The binder here covers one helical face of a small bacterial toxin, plus the edge of a neighboring strand. That surface is mixed: greasy side chains sit among several positively charged ones, with a few acidic residues off to one side. The target is a type II toxin-antitoxin system RelE/ParE family toxin from Candidatus Uhrbacteria, and the sequence shown may be just one domain of it. The binder is a nanobody. Everything below, structures and effects alike, was computed from models of the interface; nothing was measured at the bench.

Target sequence: MFQVFISDDAGEFVRSLPKDAREKMKDIFRALQFYPQTKHLRMKKLTGQEVFRIRVGRYRILCEIDGKMCRIDINAINDRKDVYR

Starting nanobody: QVQLVESGGGLVQAGGSLRLSCAASGRTSSIFGMGWFRQAQGKEREFVATIYVDFGALYYTNSVKGRFTISRDDATNTVYLQMNSLKPEDTAIYYCAAAGPGGGGSSRDPELYDYWGQGTQVTVSS

Folding the sequences together gives this model.
Amino acid sequence: MFQVFISDDAGEFVRSLPKDAREKMKDIFRALQFYPQTKHLRMKKLTGQEVFRIRVGRYRILCEIDGKMCRIDINAINDRKDVYR
Amino acid sequence: QVQLVESGGGLVQAGGSLRLSCAASGRTSSIFGMGWFRQAQGKEREFVATIYVDFGALYYTNSVKGRFTISRDDATNTVYLQMNSLKPEDTAIYYCAAAGPGGGGSSRDPELYDYWGQGTQVTVSS
Repeated sequence: MFQVFISDDAGEFVRSLPKDAREKMKDIFRALQFYPQTKHLRMKKLTGQEVFRIRVGRYRILCEIDGKMCRIDINAINDRKDVYR
Repeated sequence: QVQLVESGGGLVQAGGSLRLSCAASGRTSSIFGMGWFRQAQGKEREFVATIYVDFGALYYTNSVKGRFTISRDDATNTVYLQMNSLKPEDTAIYYCAAAGPGGGGSSRDPELYDYWGQGTQVTVSS
């Protein structure tokens, strides 16, 4: 099983999410522990690196995966639909 | 209301290991993150590690990476800190802390945490 690590900034982001969004994000984090058996995730490997982008509704997760260490690092989580005036 | 009780501290030689436990009781369904802080004599309380309990996601301060492991027993609401390759500079009172969801702020910030244990002394002799 893979261990999932999270950056401080990404952790702060997840902590601030509404409950429904946190539940969806929880399901993603739990699924990543079973990498590479993650076919149900909207997951794309970025060119030339062990860096991945995962789509979760309006959110995007950027992570690095180290298969030798069985480790996933959640580097950033972004919201593409910020509502500011 | 959440109560946190630490155990497992003690005296150990440099290079040795200890395992700390933090048992949570009360309204534990309100806990989003649990972690460890430490305070050496004459210093400010500093962040060690946290686990985002339902997510299983981990975050460590740099000085303990590769030596300390935080984990959780889902059945008992108990968080552990396995401390290996201990150094004299790890000597401190270790505090368990817990925080609910919402708000904002860094896991490194003690003010994020609403609940604290009594602390357990870890002493590492050279």

Residue numbers simply count along each chain as shown, so they won't match standard antibody numbering.

In the starting model, the nanobody's CDR2 did much of the work. Its Leu58 paired backbone to backbone with the target's Val4 and Ile6, like an added strand, while its Phe55 sat among the target's Val14, Arg22, Met25, Lys26 and Phe29. CDR1 supplied Phe32, and CDR3 ran along the target's Arg15, Glu12 and Asp8, mostly through hydrogen bonds. Each mutant below was built on the working design of the moment and compared with it.

### Phe32Tyr

In the Phe32Tyr variant, the binder's hold on the target is predicted to be much weaker. Phe32 is in CDR1, and in the working design its ring rested against the target's Val14, Arg15 and Arg22. With tyrosine there, the model no longer settled on a trustworthy placement, so there are no new contacts to read. The mutation adds only a hydroxyl to the ring, so a likely reason is that this polar group is poorly tolerated in a greasy contact. The working design kept Phe32.

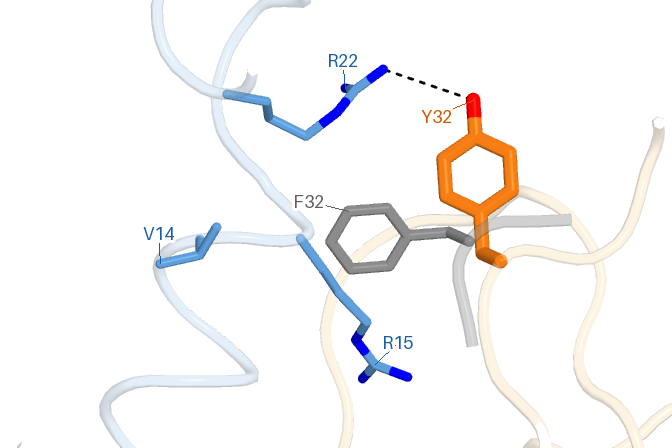
Phe32Tyr with the target's Val14, Arg15 and Arg22; the old side chain is gray, the new one orange and the target's residues blue. Only one of the repeated predictions is pictured each time, with dashes for its possible hydrogen bonds; only those that persist from model to model count as bonds in the text.

### Gly105Gln

Gly105Gln is predicted to be unfavorable for binding, by a clear margin though not a dramatic one. Gly105 sits in CDR3, where its backbone hydrogen-bonded to the target's Glu12. In the mutant, the backbone of Gln105 bonded to the target's Arg15 instead, and the Glu12 contact was gone. The new side chain made no contact of its own that might have paid for the switch, which probably explains the loss. Gly105 stayed.

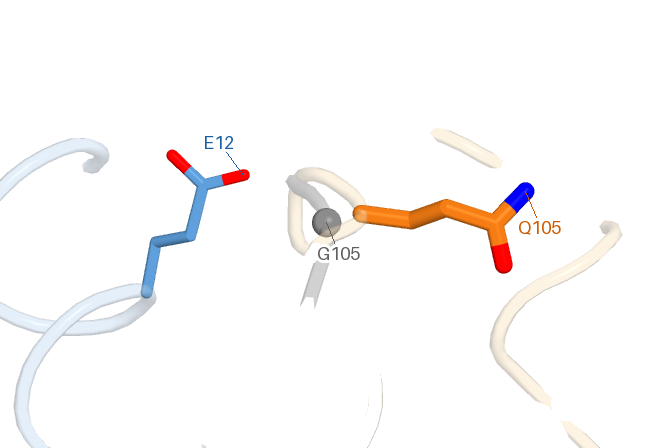
Gly105Gln beside the target's Glu12.

### Phe32Trp

The Phe32Trp variant showed much reduced predicted binding to the target. This is the same CDR1 position as in the first mutant, with the same neighbors: the target's Val14, Arg15 and Arg22. Tryptophan is aromatic and largely hydrophobic, but bigger than phenylalanine. The model again failed to commit to one arrangement, so how the larger ring would sit is unknown. Its extra bulk is the simplest suspect. Phe32 remained in the working design.

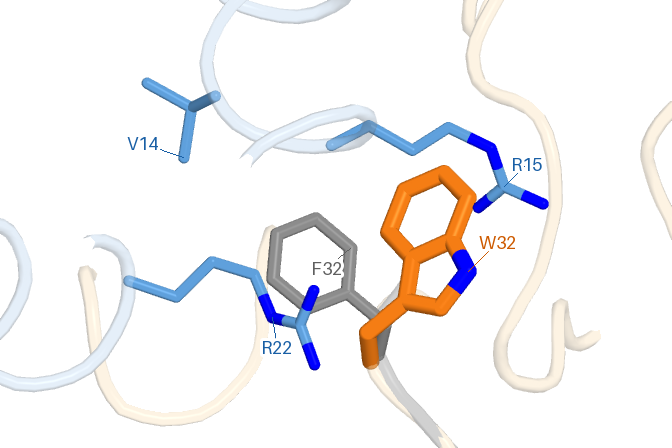
Phe32Trp laid onto the earlier design's pose, with the target's Val14, Arg15 and Arg22.

### Phe32Val

Checked Phe32Val in silico; it looks like a large binder downgrade. Valine is hydrophobic like phenylalanine, but smaller and without a ring. Phe32's contacts with the target's Val14, Arg15 and Arg22 could not be followed into the mutant, because its modelled placement was unreliable. Valine probably leaves too little surface to cover those three residues. The working design was again unchanged.

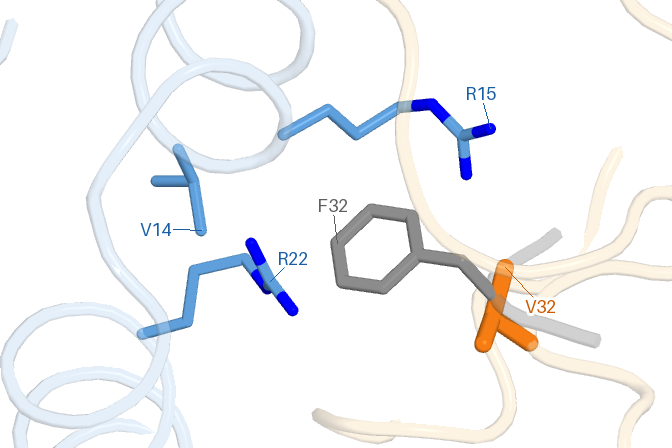
Phe32Val with the target's Val14, Arg15 and Arg22.

### Tyr52Gly

In the Tyr52Gly variant, the binder's hold on the target is predicted to be much weaker. Tyr52 is in CDR2, and its ring lay against the target's Ile6 and Gly11. Glycine has no side chain, so nothing remains to fill that space, and the mutant gave no dependable model of the complex. Losing the aromatic surface is the likely cause. Tyr52 was retained.

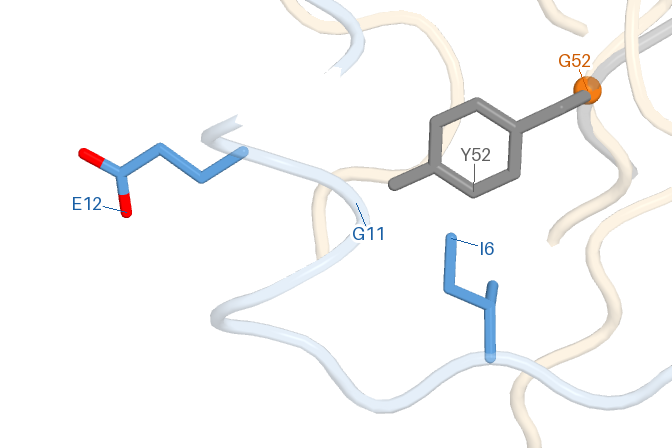
Tyr52Gly laid onto the earlier design's pose, with the target's Ile6, Gly11 and Glu12.

### Tyr52Arg with Asp54Trp

Tyr52Arg and Asp54Trp together are predicted to be strongly unfavorable for binding. Both positions are in CDR2. In the working design, Tyr52 touched the target's Ile6 and Gly11, while Asp54 lay against its Lys26. The mutant swapped an aromatic ring for a positive charge at one site and a negative charge for a large ring at the other. Removing the acid that faced Lys26 is a plausible part of the problem, but the two mutations came together, and the model was too uncertain to divide the blame. Neither was carried forward.

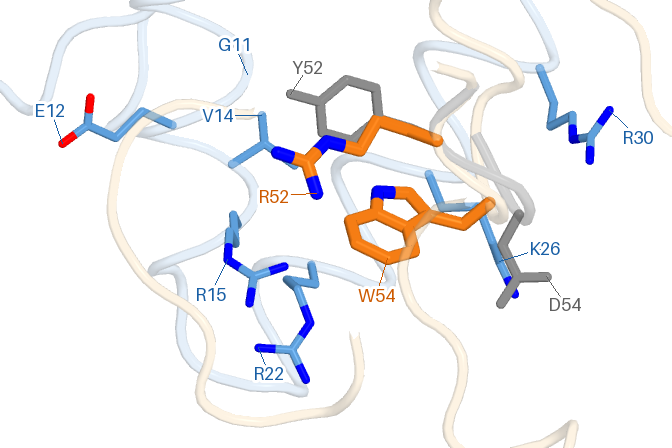
Tyr52Arg and Asp54Trp laid onto the earlier design's pose, with the target's Gly11, Glu12, Val14, Arg15, Arg22, Lys26 and Arg30.

### Gly56Asp

The Gly56Asp variant showed improved predicted binding to the target, a plain gain. Gly56, in CDR2, had only grazed the target's Val4 and Gln33. Aspartate hydrogen-bonded to Gln33, a sensible match of two polar side chains, and that new bond probably accounts for at least some of the benefit. Elsewhere, the binder's Leu58 picked up contact with the target's Gln3, and its Ser107 gained a further hydrogen bond to Asp8. Asp56 became part of the working design.

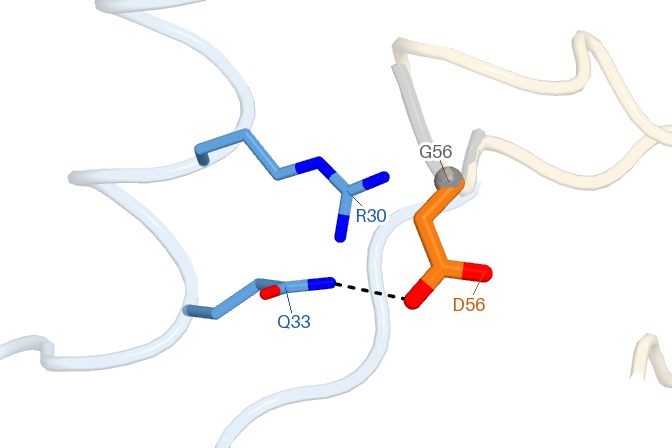
Gly56Asp near the target's Arg30 and Gln33.

### Ala57Phe with Gly102Gln

Checked Ala57Phe plus Gly102Gln in silico; the pair looks like a large binder downgrade. Ala57 is a small CDR2 residue tucked against the target's Ile6 and Phe29. Gly102 is in CDR3, where its backbone paired with that of the target's Arg15. Both mutations add considerable bulk at close contacts, which may be why no believable arrangement emerged. This mutant alone can't say which of them did the damage. The working design kept Ala57 and Gly102.

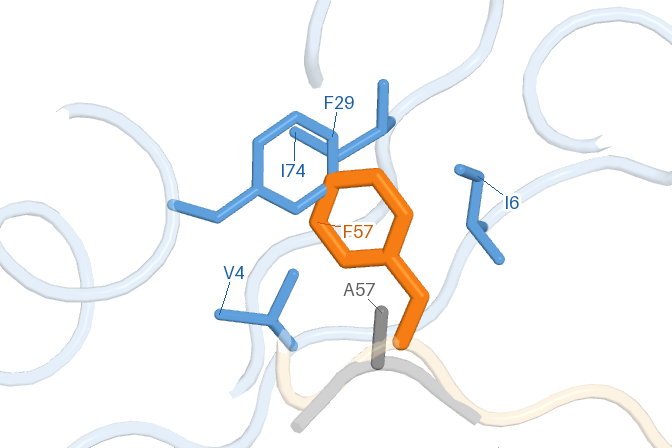
Ala57Phe laid onto the earlier design's pose, with the target's Val4, Ile6, Phe29 and Ile74.

### Gly100Pro with Ser107Ala

In the Gly100Pro and Ser107Ala variant, the binder's hold on the target is predicted to be stronger, again by a plain margin. Both residues are in CDR3. Gly100 had made only slight contact with the target's Arg15, and Pro100 made no lasting one. Ser107 had bonded to the target's Asp8 through both its backbone and its side chain; Ala107 kept only the backbone bond. Tyr59 of the binder also gained contact with the target's Ser7. The contacts don't clearly explain the gain. Proline is stiffer than glycine and might steady the loop, but that is a guess, and the mutations weren't separated. Both entered the working design.

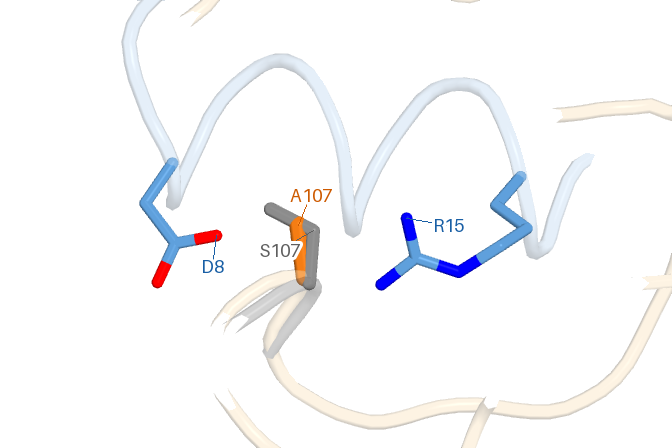
Ser107Ala with the target's Asp8 and Arg15.

### Leu58Ile with Pro101Glu

Leu58Ile together with Pro101Glu is predicted to be unfavorable for binding, a plain loss. In CDR2, Ile58 kept everything Leu58 had: the backbone pairing with the target's Val4 and Ile6, and the contacts with its Gln3 and Phe5. In CDR3, Pro101 had only brushed the target's Arg22, whereas Glu101 formed a salt bridge with it. Even so, the binder's Tyr59 lost its contacts with the target's Ile6 and Ser7, and Gly102 lost its backbone pairing with Arg15. Those losses may have outweighed the new salt bridge, though which mutation caused them is unclear. Leu58 and Pro101 stayed.

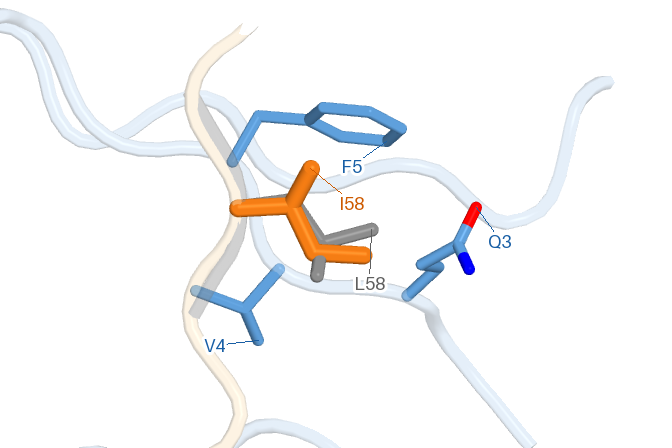
Leu58Ile with the target's Gln3, Val4 and Phe5.

### Gly102Tyr

The Gly102Tyr variant showed much reduced predicted binding to the target. The backbone of Gly102, in CDR3, was paired with that of the target's Arg15. In the mutant that pairing vanished, and Tyr102 made only glancing contact with Arg15. A bulky side chain probably doesn't fit where the backbone has to come so close. Here the mutation stood alone, so the loss can be assigned to this position. The working design kept Gly102.

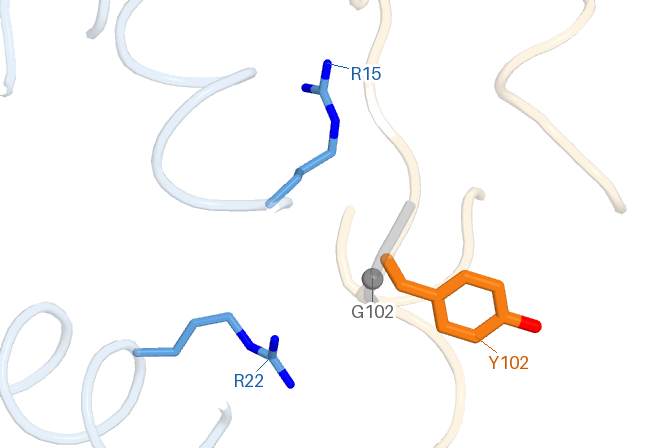
Gly102Tyr with the target's Arg15 and Arg22.

### Tyr59Ser

Checked Tyr59Ser in silico; it looks like a large binder downgrade. Tyr59, in CDR2, rested on the target's Ile6, Ser7 and Asp8. Ser59 was left with a faint touch on Ile6. Two CDR3 backbone hydrogen bonds also disappeared, from the binder's Gly105 to Glu12 and from its Ala107 to Asp8. Serine is small and polar, so it probably can't replace the surface the tyrosine ring covered. Tyr59 stayed in place.

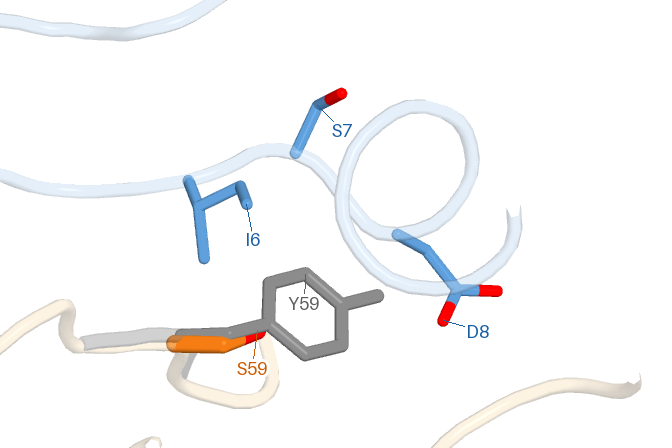
Tyr59Ser with the target's Ile6, Ser7 and Asp8.

### Asp56Tyr

In the Asp56Tyr variant, the binder's hold on the target is predicted to be about unchanged. This is the CDR2 position that had earlier gone from glycine to aspartate. Tyr56 gave up the hydrogen bond to the target's Gln33 but lay against both Gln33 and Arg30, and the binder's Gly103 gained a backbone hydrogen bond to Ser16. A broad ring contact seems to have made up for the lost polar one. With no advantage to show, the mutation was not carried forward, and Asp56 remained.

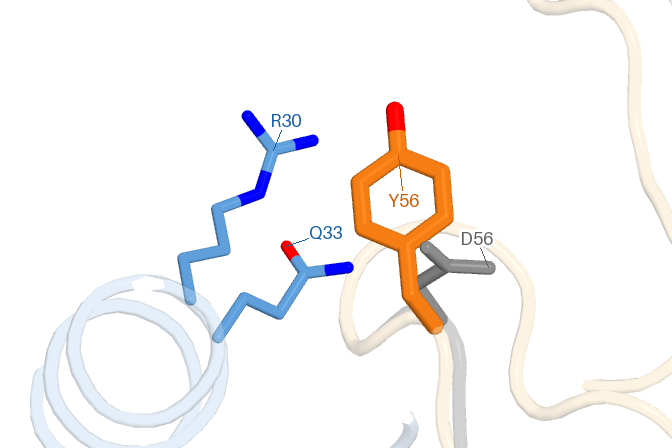
Asp56Tyr with the target's Arg30 and Gln33.

### Gly105Lys

Gly105Lys is predicted to be roughly neutral for binding. In the working design, the backbone of Gly105 in CDR3 now bonded to both Glu12 and Arg15 of the target. Lys105 kept the Arg15 bond and lost the one to Glu12, much as glutamine had in its earlier background. This time the binder's Tyr52 gained contact with the target's Val14, and its Phe55 with Arg22, which may have balanced the loss. The lysine side chain itself had no listed contact. Gly105 was kept.

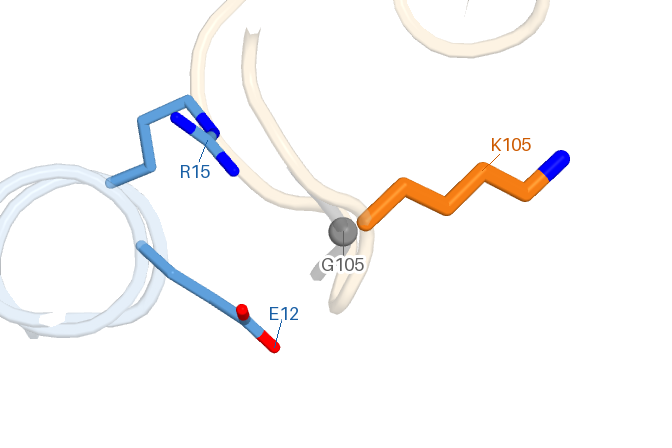
Gly105Lys with the target's Glu12 and Arg15.

### Gly33Asn

The Gly33Asn variant showed improved predicted binding to the target, a plain gain. Gly33 is in CDR1, next to the crucial Phe32, and had no lasting contact with the target. Asparagine hydrogen-bonded to the target's Arg15. A compact polar side chain suits a neighboring arginine, and the new bond is the likely source of the gain. Asn33 joined the working design.

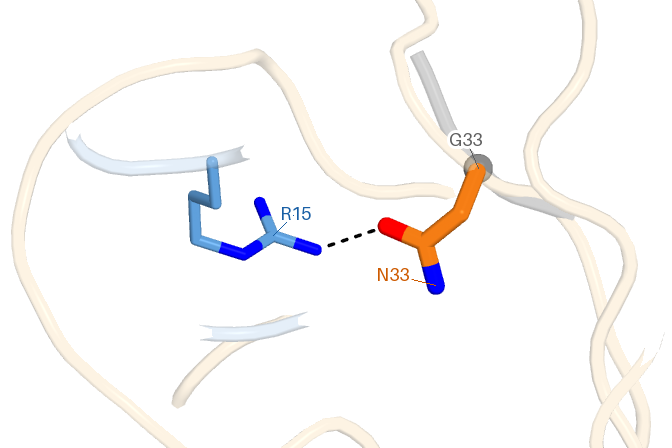
Gly33Asn beside the target's Arg15.

### Pro101Gly

Checked Pro101Gly in silico; it looks like a wash. Pro101, in CDR3, lay against the target's Arg22, while Gly101 only skimmed Arg15. The backbone bond from the binder's Gly105 to Glu12 was lost as well. In return, the binder's Tyr52 touched Arg15, its Asp54 formed a salt bridge with Lys26, and its Phe55 reached Arg22. These gains and losses plausibly cancel. The working design kept Pro101.

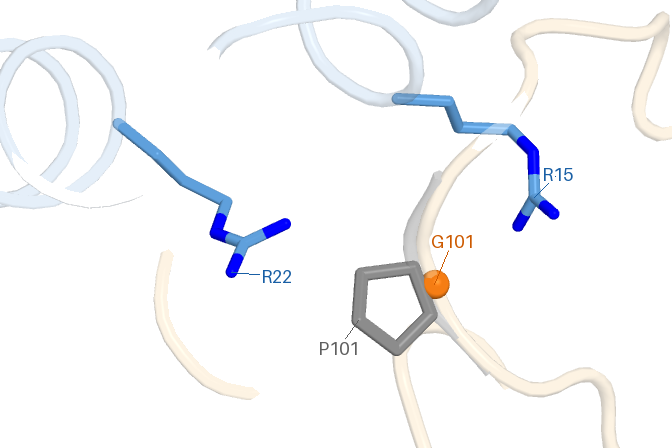
Pro101Gly with the target's Arg15 and Arg22.

### The final design

The best design overall is therefore the one reached with Gly33Asn. It carries four changes from the start: Gly33Asn, Gly56Asp, Gly100Pro and Ser107Ala. It is predicted to bind far better than the starting nanobody, and its modelled interface is confident.

Final nanobody: QVQLVESGGGLVQAGGSLRLSCAASGRTSSIFNMGWFRQAQGKEREFVATIYVDFDALYYTNSVKGRFTISRDDATNTVYLQMNSLKPEDTAIYYCAAAPPGGGGSARDPELYDYWGQGTQVTVSS

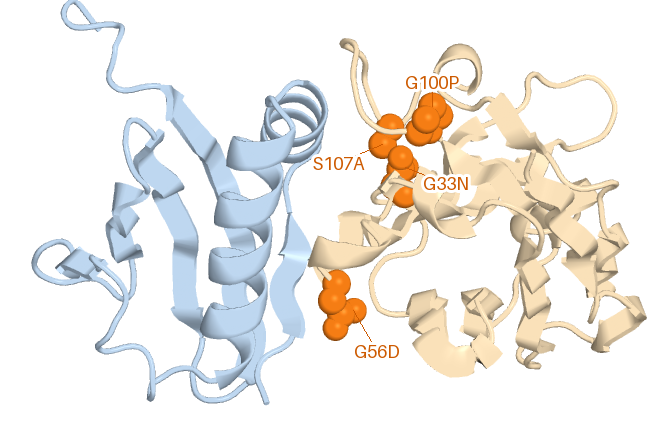
The whole final complex, with the target in pale blue, the binder in pale orange and the side chains that differ from the start as orange spheres.

### What this target wants from a binder

The predictions favor a phenylalanine at position 32, against the target's Val14, Arg15 and Arg22. Adding a hydroxyl, enlarging the ring or shrinking to valine each cost a great deal. They also favor tyrosine at 52 and 59, where the small replacements glycine and serine did badly. Arginine at 52 fared no better, but it was only tried alongside Asp54Trp. Keeping an acid at 54, facing Lys26, looks sensible, though that position was never tested alone.

Glycine at 102 is best left alone: tyrosine there was very costly, and glutamine failed too, although in company with Ala57Phe. That pairing also leaves the case for a small residue at 57 suggestive rather than settled. Position 105 is less strict. Glutamine hurt and lysine was neutral, in different backgrounds, and neither beat glycine.

The gains came at quieter spots. Position 33 favored a small polar side chain that can hydrogen-bond to Arg15. Position 56 favored contact with Gln33, through either aspartate or tyrosine. Proline at 100 with alanine at 107 helped as a pair, for reasons the contacts leave open. At 101, proline and glycine came out even, while glutamate's salt bridge with Arg22 did not rescue the mutant it shared with Leu58Ile. A new charge pair is no guarantee if contacts elsewhere slip.

In short, the predictions favor keeping the aromatic anchors and the close CDR3 backbone contacts intact, then adding modest polar side chains where the binder has little or no contact with the target.